# Mutating a nanobody against a DUF1905 domain protein

Target, a DUF1905 domain-containing protein from Actinomycetes: MEEKKFTAKLETTADDGAWTYITWPESAEFFGTRKSVKVAGTIDGQEFKTSFLPMGGGVHMLPVKAAILSAIDKKAGDTVEVHLKERL

Starting nanobody: QVQLVETGGGLVQPGGSLKLSCAASGSIFRVLIMGWYRQAPGKQRELVATMTMSGLIESEDSVKGRFTISRDNAKNTVYLQMNSLKPEDTAVYYCNAAIFRRRLRSYWGQGTQVTVSS

The two are predicted to dock like this:
Amino acid sequence: MEEKKFTAKLETTADDGAWTYITWPESAEFFGTRKSVKVAGTIDGQEFKTSFLPMGGGVHMLPVKAAILSAIDKKAGDTVEVHLKERL
Amino acid sequence: QVQLVETGGGLVQPGGSLKLSCAASGSIFRVLIMGWYRQAPGKQRELVATMTMSGLIESEDSVKGRFTISRDNAKNTVYLQMNSLKPEDTAVYYCNAAIFRRRLRSYWGQGTQVTVSS
Repeated sequence: MEEKKFTAKLETTADDGAWTYITWPESAEFFGTRKSVKVAGTIDGQEFKTSFLPMGGGVHMLPVKAAILSAIDKKAGDTVEVHLKERL
Repeated sequence: QVQLVETGGGLVQPGGSLKLSCAASGSIFRVLIMGWYRQAPGKQRELVATMTMSGLIESEDSVKGRFTISRDNAKNTVYLQMNSLKPEDTAVYYCNAAIFRRRLRSYWGQGTQVTVSS
């Protein structure tokens, strides 16, 4: 997989804020699939290894762990830089 | 209208085991993440374990090696096998699911009590 950088806004679940995540509208085209894609990369320089989960319509979401949010001191509404390094 | 129904709680002795189940039903397009949280009296609710639809698991360090999460995606059901239970595991255990319909929403069950006591 070629490396990719993009910016995304941190979003949260509307009713309870239990999940913080990002969406990537071009994801299915980039990955060539509408299935889950396991990746490694960074969010604002913080390393992660998780899966883009398909939401439908060619869009995936990526859940962002509380530890990452704390390390970068950001919350829903803030913008982050995502650097995808490797498809696993 | 989505419902989460938990079962499997109860009273056990230290060292014992319990298996929790949680089934999601209703108008569901896609269940992206399911998992378990717990809340002991006087404490904040904490993550225990979650599993994505692709099988990626996250769990709290204090339960690793003792608790195992699994999913049956065809039934929209998540399980928590709890082994080597300790008094510190006493809490109400809540099922949570991140479910997409028109947008991503989080849903909670009503909780099931787990008590570990001699």

The site spans target strands bearing Tyr21, Leu53, Met55 and Met61, and loops bearing Asp15, Asp16, Trp19 and Lys65. All structures and binding effects described here are computed, not measured.

Numbering is sequential along each chain, not by an antibody scheme. Residues belong to the nanobody unless marked as the target's. Each step mutates the best design so far, called the reference.

## Step 1: S54M/L104D

Ser54 in CDR2 hydrogen-bonds to target Ser51, and Leu104 in CDR3 rests against target Thr13 and Tyr21. The variant is predicted to be a worse binder than the reference. Its placement is uncertain, but losing a hydroxyl and putting charge beside an aromatic ring could each be costly.

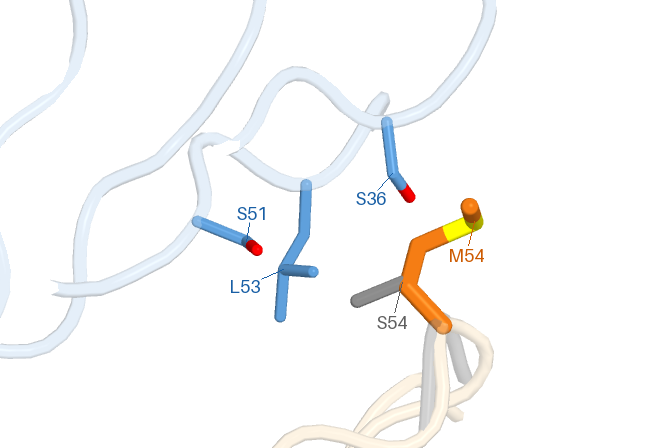
S54M, overlaid on the reference pose near target Ser36, Ser51 and Leu53, with the old side chain gray, the new orange and target residues blue. Here and below, any dashes link polar atoms that lie close in one sampled model; a bond that most other predictions lack is treated as absent in the text.

## Step 2: R30T/L32F

In CDR1, Arg30 hydrogen-bonds to the backbone of target Pro54, while Leu32 contacts target Met61. Built from the reference, this variant is the weaker predicted binder. No reliable complex emerges. Threonine may lack the necessary reach, or phenylalanine may crowd the interface.

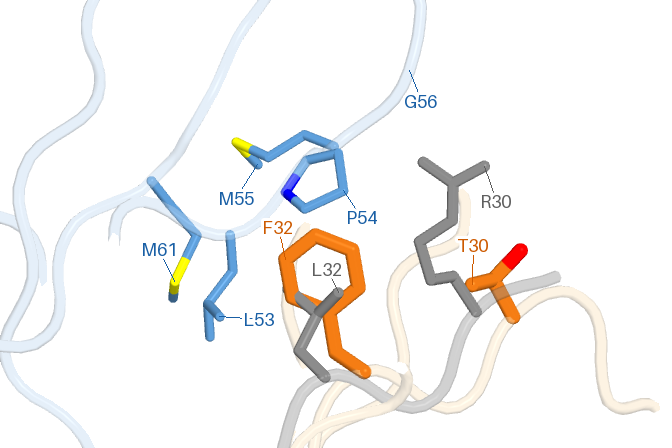
R30T/L32F with target Pro54, Met55 and Met61.

## Step 3: E58D/A98L

Glu58 in CDR2 forms a salt bridge with target Lys65, and Ala98 in CDR3 touches target Trp19. The predicted consequence is greatly strengthened binding, and the variant becomes the reference.

Asp58 keeps the bridge, Leu98 lies against the tryptophan, and Leu104 trades target Thr13 for target Met55 and Met61. Leucine plausibly covers the indole ring better than alanine, although the two mutations cannot be credited separately.

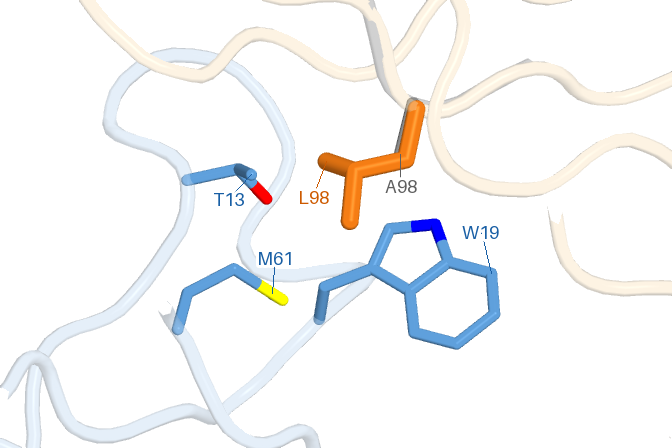
A98L with target Thr13, Trp19 and Met61.

## Step 4: S54A/L104P

Ser54 now only grazes target Ser36, Ser51 and Leu53, while Leu104 meets target Tyr21, Met55 and Met61. The variant is modelled as a far worse binder. Pro104 retains those partners, and Ala54 touches target Lys38 and hydrogen-bonds to it through the backbone. These contacts do not explain the loss.

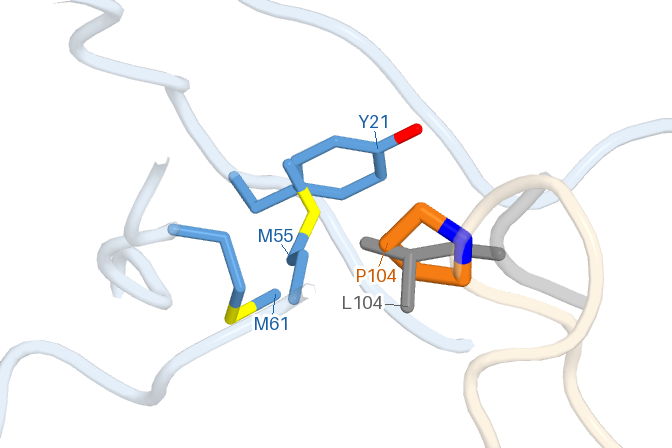
L104P with target Tyr21, Met55 and Met61.

## Step 5: F100Y/L104A

Phe100 in CDR3 leans on target Met55, which Leu104 also contacts. The variant is expected to be much the weaker binder. Tyr100 keeps that contact, but Ala104 reaches only target Tyr21. Arg30 and Met53 also lose their interactions with target Pro54, and Ile33 leaves target Pro63. Alanine may be too small to cover the methionines, though the tyrosine could contribute.

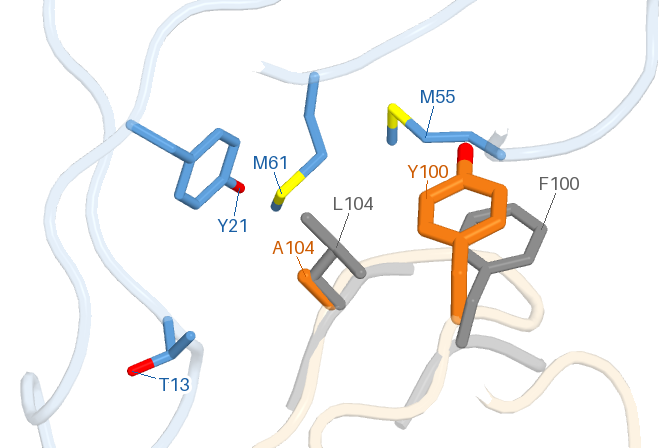
F100Y/L104A with target Tyr21, Met55 and Met61.

## Step 6: R30S/T50V

Arg30 bonds to the target Pro54 backbone, and Thr50 in CDR2 brushes target Trp19. The computed consequence is weakened binding. Ser30 finds no lasting partner, Val50 remains marginal, and Met53 slips off target Pro54. As in step 2, a short residue at 30 probably cannot replace arginine's long reach.

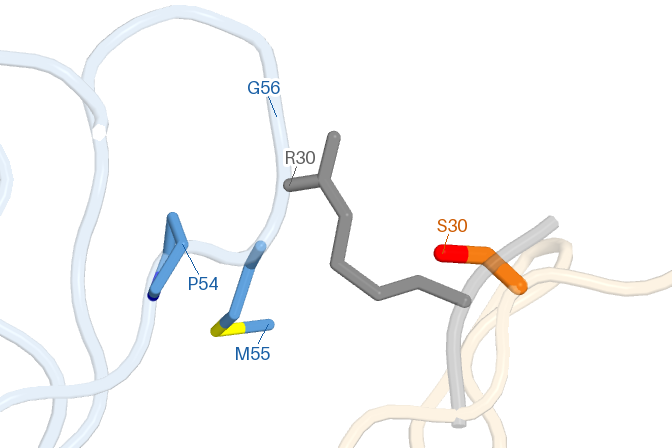
R30S with target Pro54, Met55 and Gly56.

## Step 7: L98P/L104M

Leu98 covers target Trp19, and Leu104 sits against target Tyr21, Met55 and Met61. This variant is a far worse predicted binder, with no dependable binding arrangement. Methionine preserves hydrophobic character, so suspicion falls more on Pro98, which removes a backbone hydrogen-bond donor and may distort the base of CDR3.

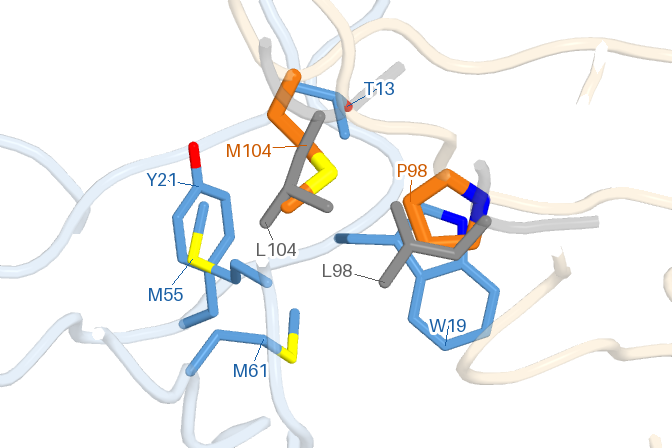
L98P/L104M with target Trp19, Tyr21, Met55 and Met61.

## Step 8: L56A/L98G

Leu56 in CDR2 contacts target Thr50, and Leu98 contacts target Trp19. The variant is modelled as much the weaker binder, and its position is unresolved. Both mutations strip away nonpolar surface, and glycine may also loosen CDR3.

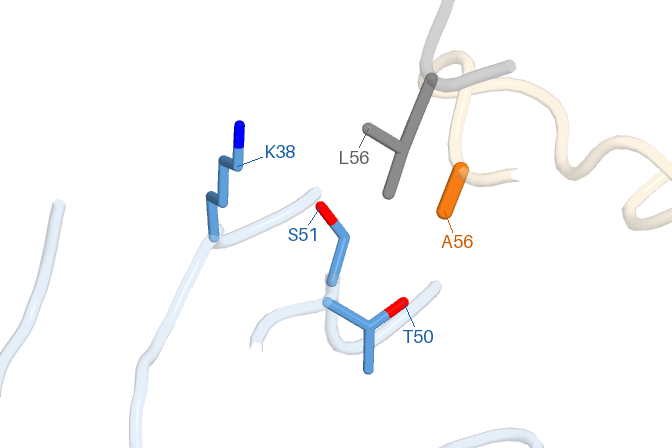
L56A with target Lys38, Thr50 and Ser51.

## Step 9: F29Y/D58G

Phe29 in CDR1 lightly touches target Met55 and Gly56, while Asp58 pairs with target Lys65. The expected consequence is greatly weakened binding. The complex cannot be modelled reliably. Removing the carboxylate is a plausible cause, since glycine cannot form the salt bridge, but tyrosine's effect is unknown.

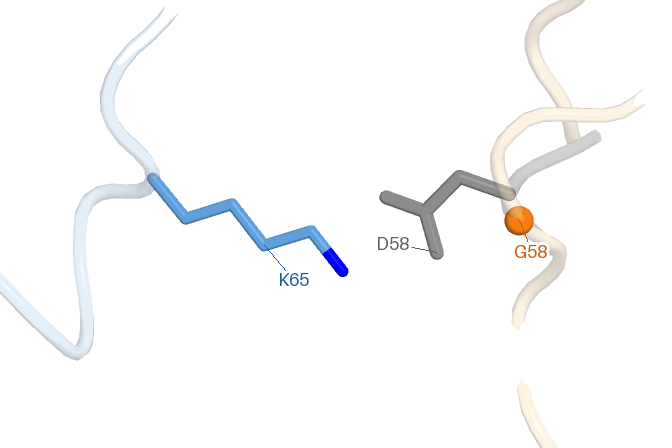
D58G, overlaid on the reference pose, with target Lys65.

## Step 10: M53L/L104E

Met53 in CDR2 rests on target Leu53 and Pro54, and Leu104 on target Tyr21, Met55 and Met61. The variant is predicted to be a far worse binder and has no trustworthy placement. As in step 1, an acid at 104 would face a largely nonpolar patch. Branched leucine may also fit less well than flexible methionine at 53.

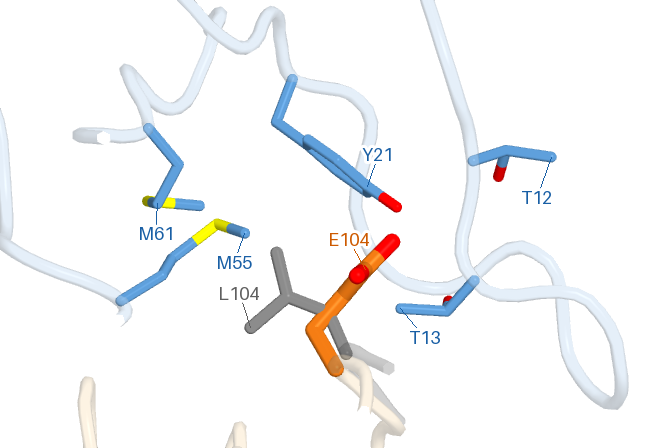
L104E, overlaid on the reference pose, with target Tyr21, Met55 and Met61.

## Step 11: I33Q/L104H

Ile33 in CDR1 nestles among target Trp19, Leu53 and Pro63, while Leu104 covers the tyrosine and methionine patch. This variant is much the weaker predicted binder, with uncertain geometry. Both mutations introduce polar groups that may shed water without finding compensating hydrogen bonds.

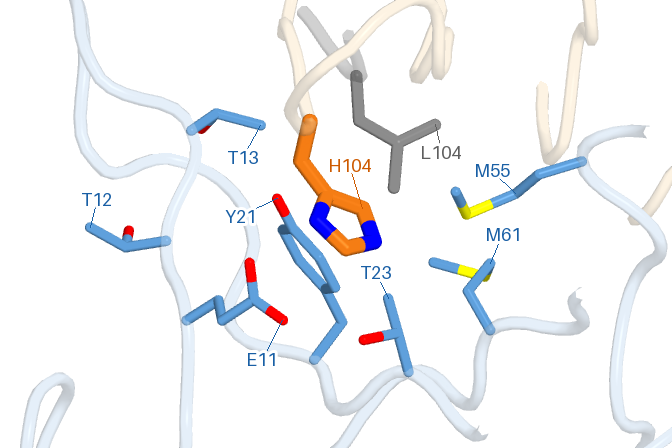
L104H, overlaid on the reference pose, with target Tyr21, Met55 and Met61.

## Step 12: T52D/S54A

Thr52 in CDR2 contacts target Leu53, and Ser54 skims target Ser36, Ser51 and Leu53. The modelled consequence is greatly strengthened binding, and this variant becomes the reference.

Asp52 keeps the leucine contact and adds a hydrogen bond to target Ser51. Ala54 touches target Lys38 and bonds to it through the backbone, while Asp58 lies closer against target Lys65. Ala54 made the same contacts in step 4 without an overall gain, suggesting that Asp52, or the pairing, matters.

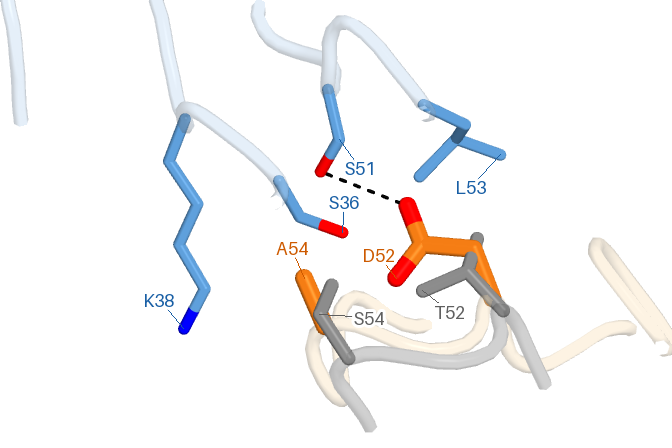
T52D/S54A with target Ser36, Lys38, Ser51 and Leu53.

## Step 13: L32V/F100H

Leu32 contacts target Leu53 and Met61, and Phe100 contacts target Met55. The variant is computed to be a far worse binder. Both replacements keep those partners, and His100 adds a hydrogen bond to the target Met55 backbone. However, Arg30 loses its bond to target Pro54, Ile33 leaves target Pro63, and Asp52 switches from target Ser51 to Ser36. Smaller or more polar side chains may unsettle the surrounding fit.

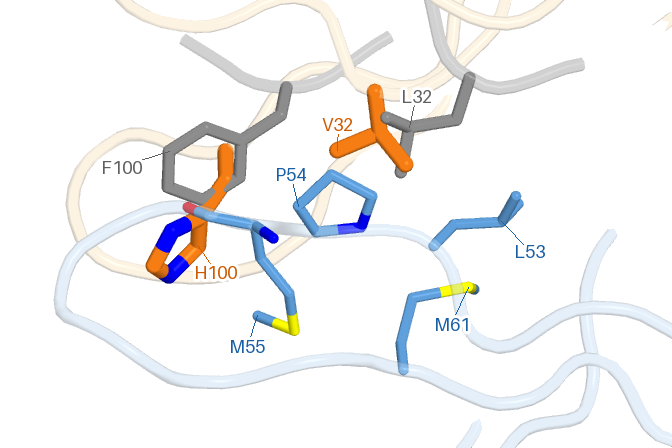
L32V/F100H with target Leu53, Met55 and Met61.

## Step 14: L56M/L104P

Leu56 touches target Thr50, and Leu104 now meets target Tyr21 and Met61. The variant is predicted to be neither appreciably stronger nor weaker, so the reference stays. Met56 extends to target Lys38 and Lys49 as well, while Pro104 contacts target Tyr21 and Met55. Both remain nonpolar, which may explain the tolerance.

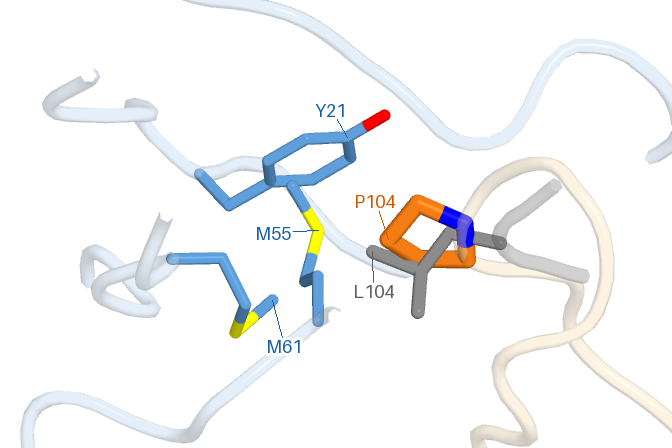
L104P with target Tyr21, Met55 and Met61.

## Step 15: R101E/L104P

Arg101 in CDR3 has no persistent target partner, and Leu104 contacts target Tyr21 and Met61. The expected consequence is preserved binding, leaving the reference unchanged. Glu101 also stays unengaged, which probably makes the charge reversal harmless. Pro104 again meets target Tyr21 and Met55, so the loss in step 4 does not reflect a general intolerance of proline.

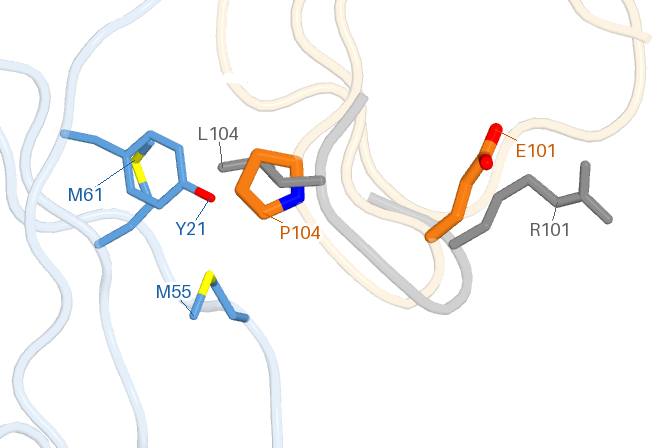
R101E/L104P with target Tyr21, Met55 and Met61.

## Step 16: D52Y/A54D

Asp52 bonds to target Ser51 and touches target Leu53, while Ala54 engages target Lys38. The variant is modelled as about as good a binder as the reference, which is retained. Tyr52 spreads over target Ser51, Leu53 and Pro63. Asp54 touches target Ser36 and takes over the Ser51 hydrogen bond, suggesting that either position can supply it.

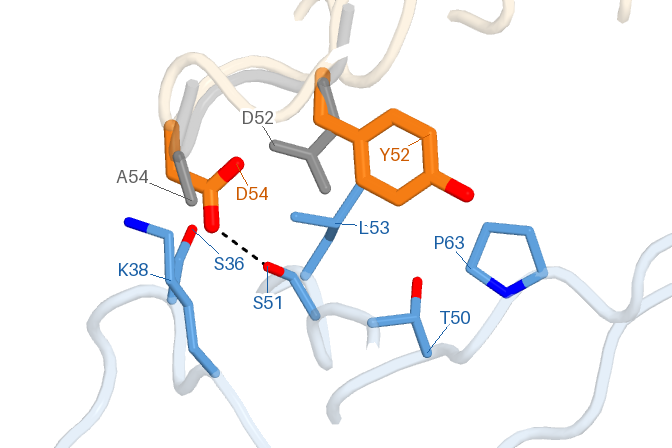
D52Y/A54D with target Ser36, Lys38, Ser51, Leu53 and Pro63.

## Step 17: L98R/R103F

Leu98 lies on target Trp19, and Arg103 in CDR3 forms a salt bridge with target Asp15. The variant is much the weaker predicted binder. Arg98 still touches the tryptophan, but Phe103 has no stable partner. Leu104, Ser106 and Trp108 lose packing against target Met61, Thr13 and Ala18, respectively. The missing bridge, the bulky charge at 98, or both may displace CDR3.

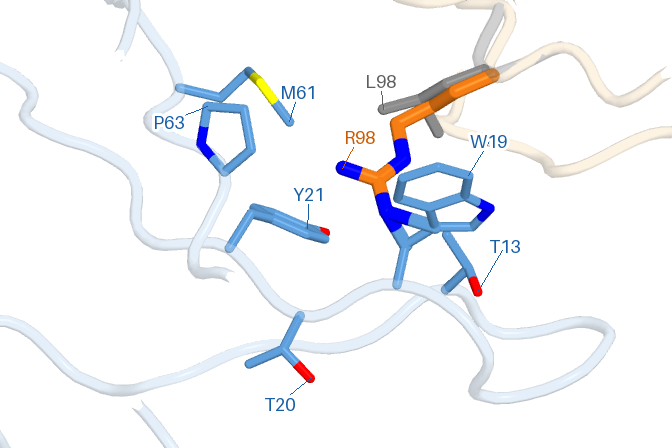
L98R with target Trp19, Tyr21, Met61 and Pro63.

## Step 18: I33L/R105Y

Ile33 contacts target Trp19, Leu53 and Pro63, and Arg105 in CDR3 also pairs with target Asp15. The computed consequence is greatly weakened binding, with no well-defined complex. Tyrosine cannot sustain the salt bridge, and leucine's different branching may fit poorly at 33.

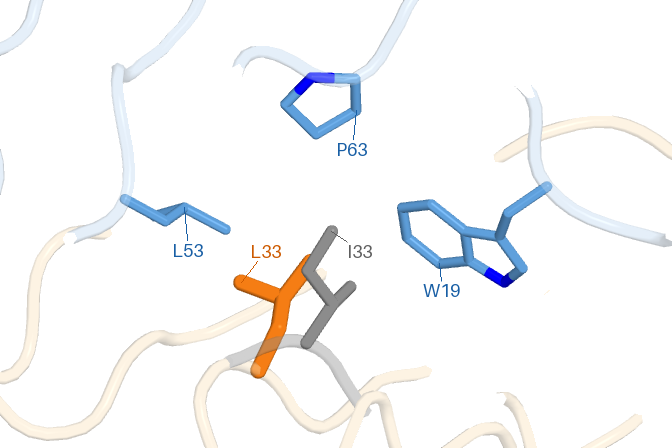
I33L with target Trp19, Leu53 and Pro63.

## What the target favors

The best design is the step 12 variant, carrying T52D/S54A/E58D/A98L. It has a confidently modelled interface and is predicted to bind far better than the starting nanobody.

Final sequence: QVQLVETGGGLVQPGGSLKLSCAASGSIFRVLIMGWYRQAPGKQRELVATMDMAGLIDSEDSVKGRFTISRDNAKNTVYLQMNSLKPEDTAVYYCNALIFRRRLRSYWGQGTQVTVSS

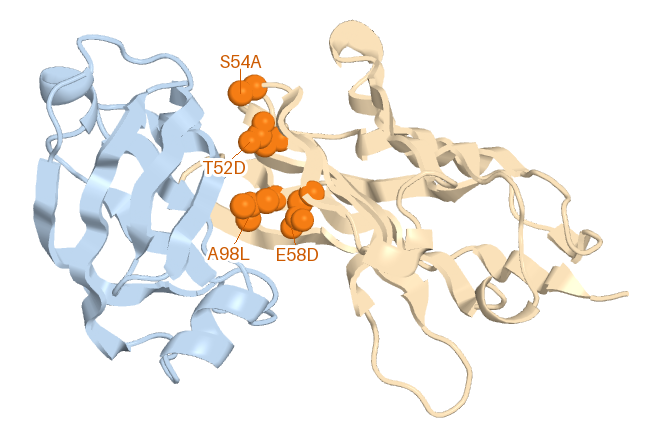
The final complex, with the target pale blue, the nanobody pale orange and side chains differing from the start as orange spheres.

Because mutations came in pairs, preferences at single positions remain inferences. The predictions favor a nonpolar center: Ile33 and Leu98 against target Trp19, Leu32 against target Leu53 and Met61, Met53 against target Pro54, and Phe100 against target Met55. Position 104 suits leucine beside target Tyr21, or proline once Asp52 and Ala54 are present. Position 56 accepts leucine or methionine.

Around this center, they favor Arg30 reaching the target Pro54 backbone, an aspartate at 52 or 54 bonding to target Ser51, and an acid at 58 facing target Lys65. Arg103 and Arg105 complement target Asp15, while Ser106 and Trp108 bond to target Asp16. Position 101 appears tolerant.

The predictions argue against charged, polar or very small residues at 104, glycine, proline or arginine at 98, shortening Arg30, and removing salt bridges. Even conservative changes at 32, 33, 53 and 100 deserve caution, since each appears only in variants predicted to bind more weakly.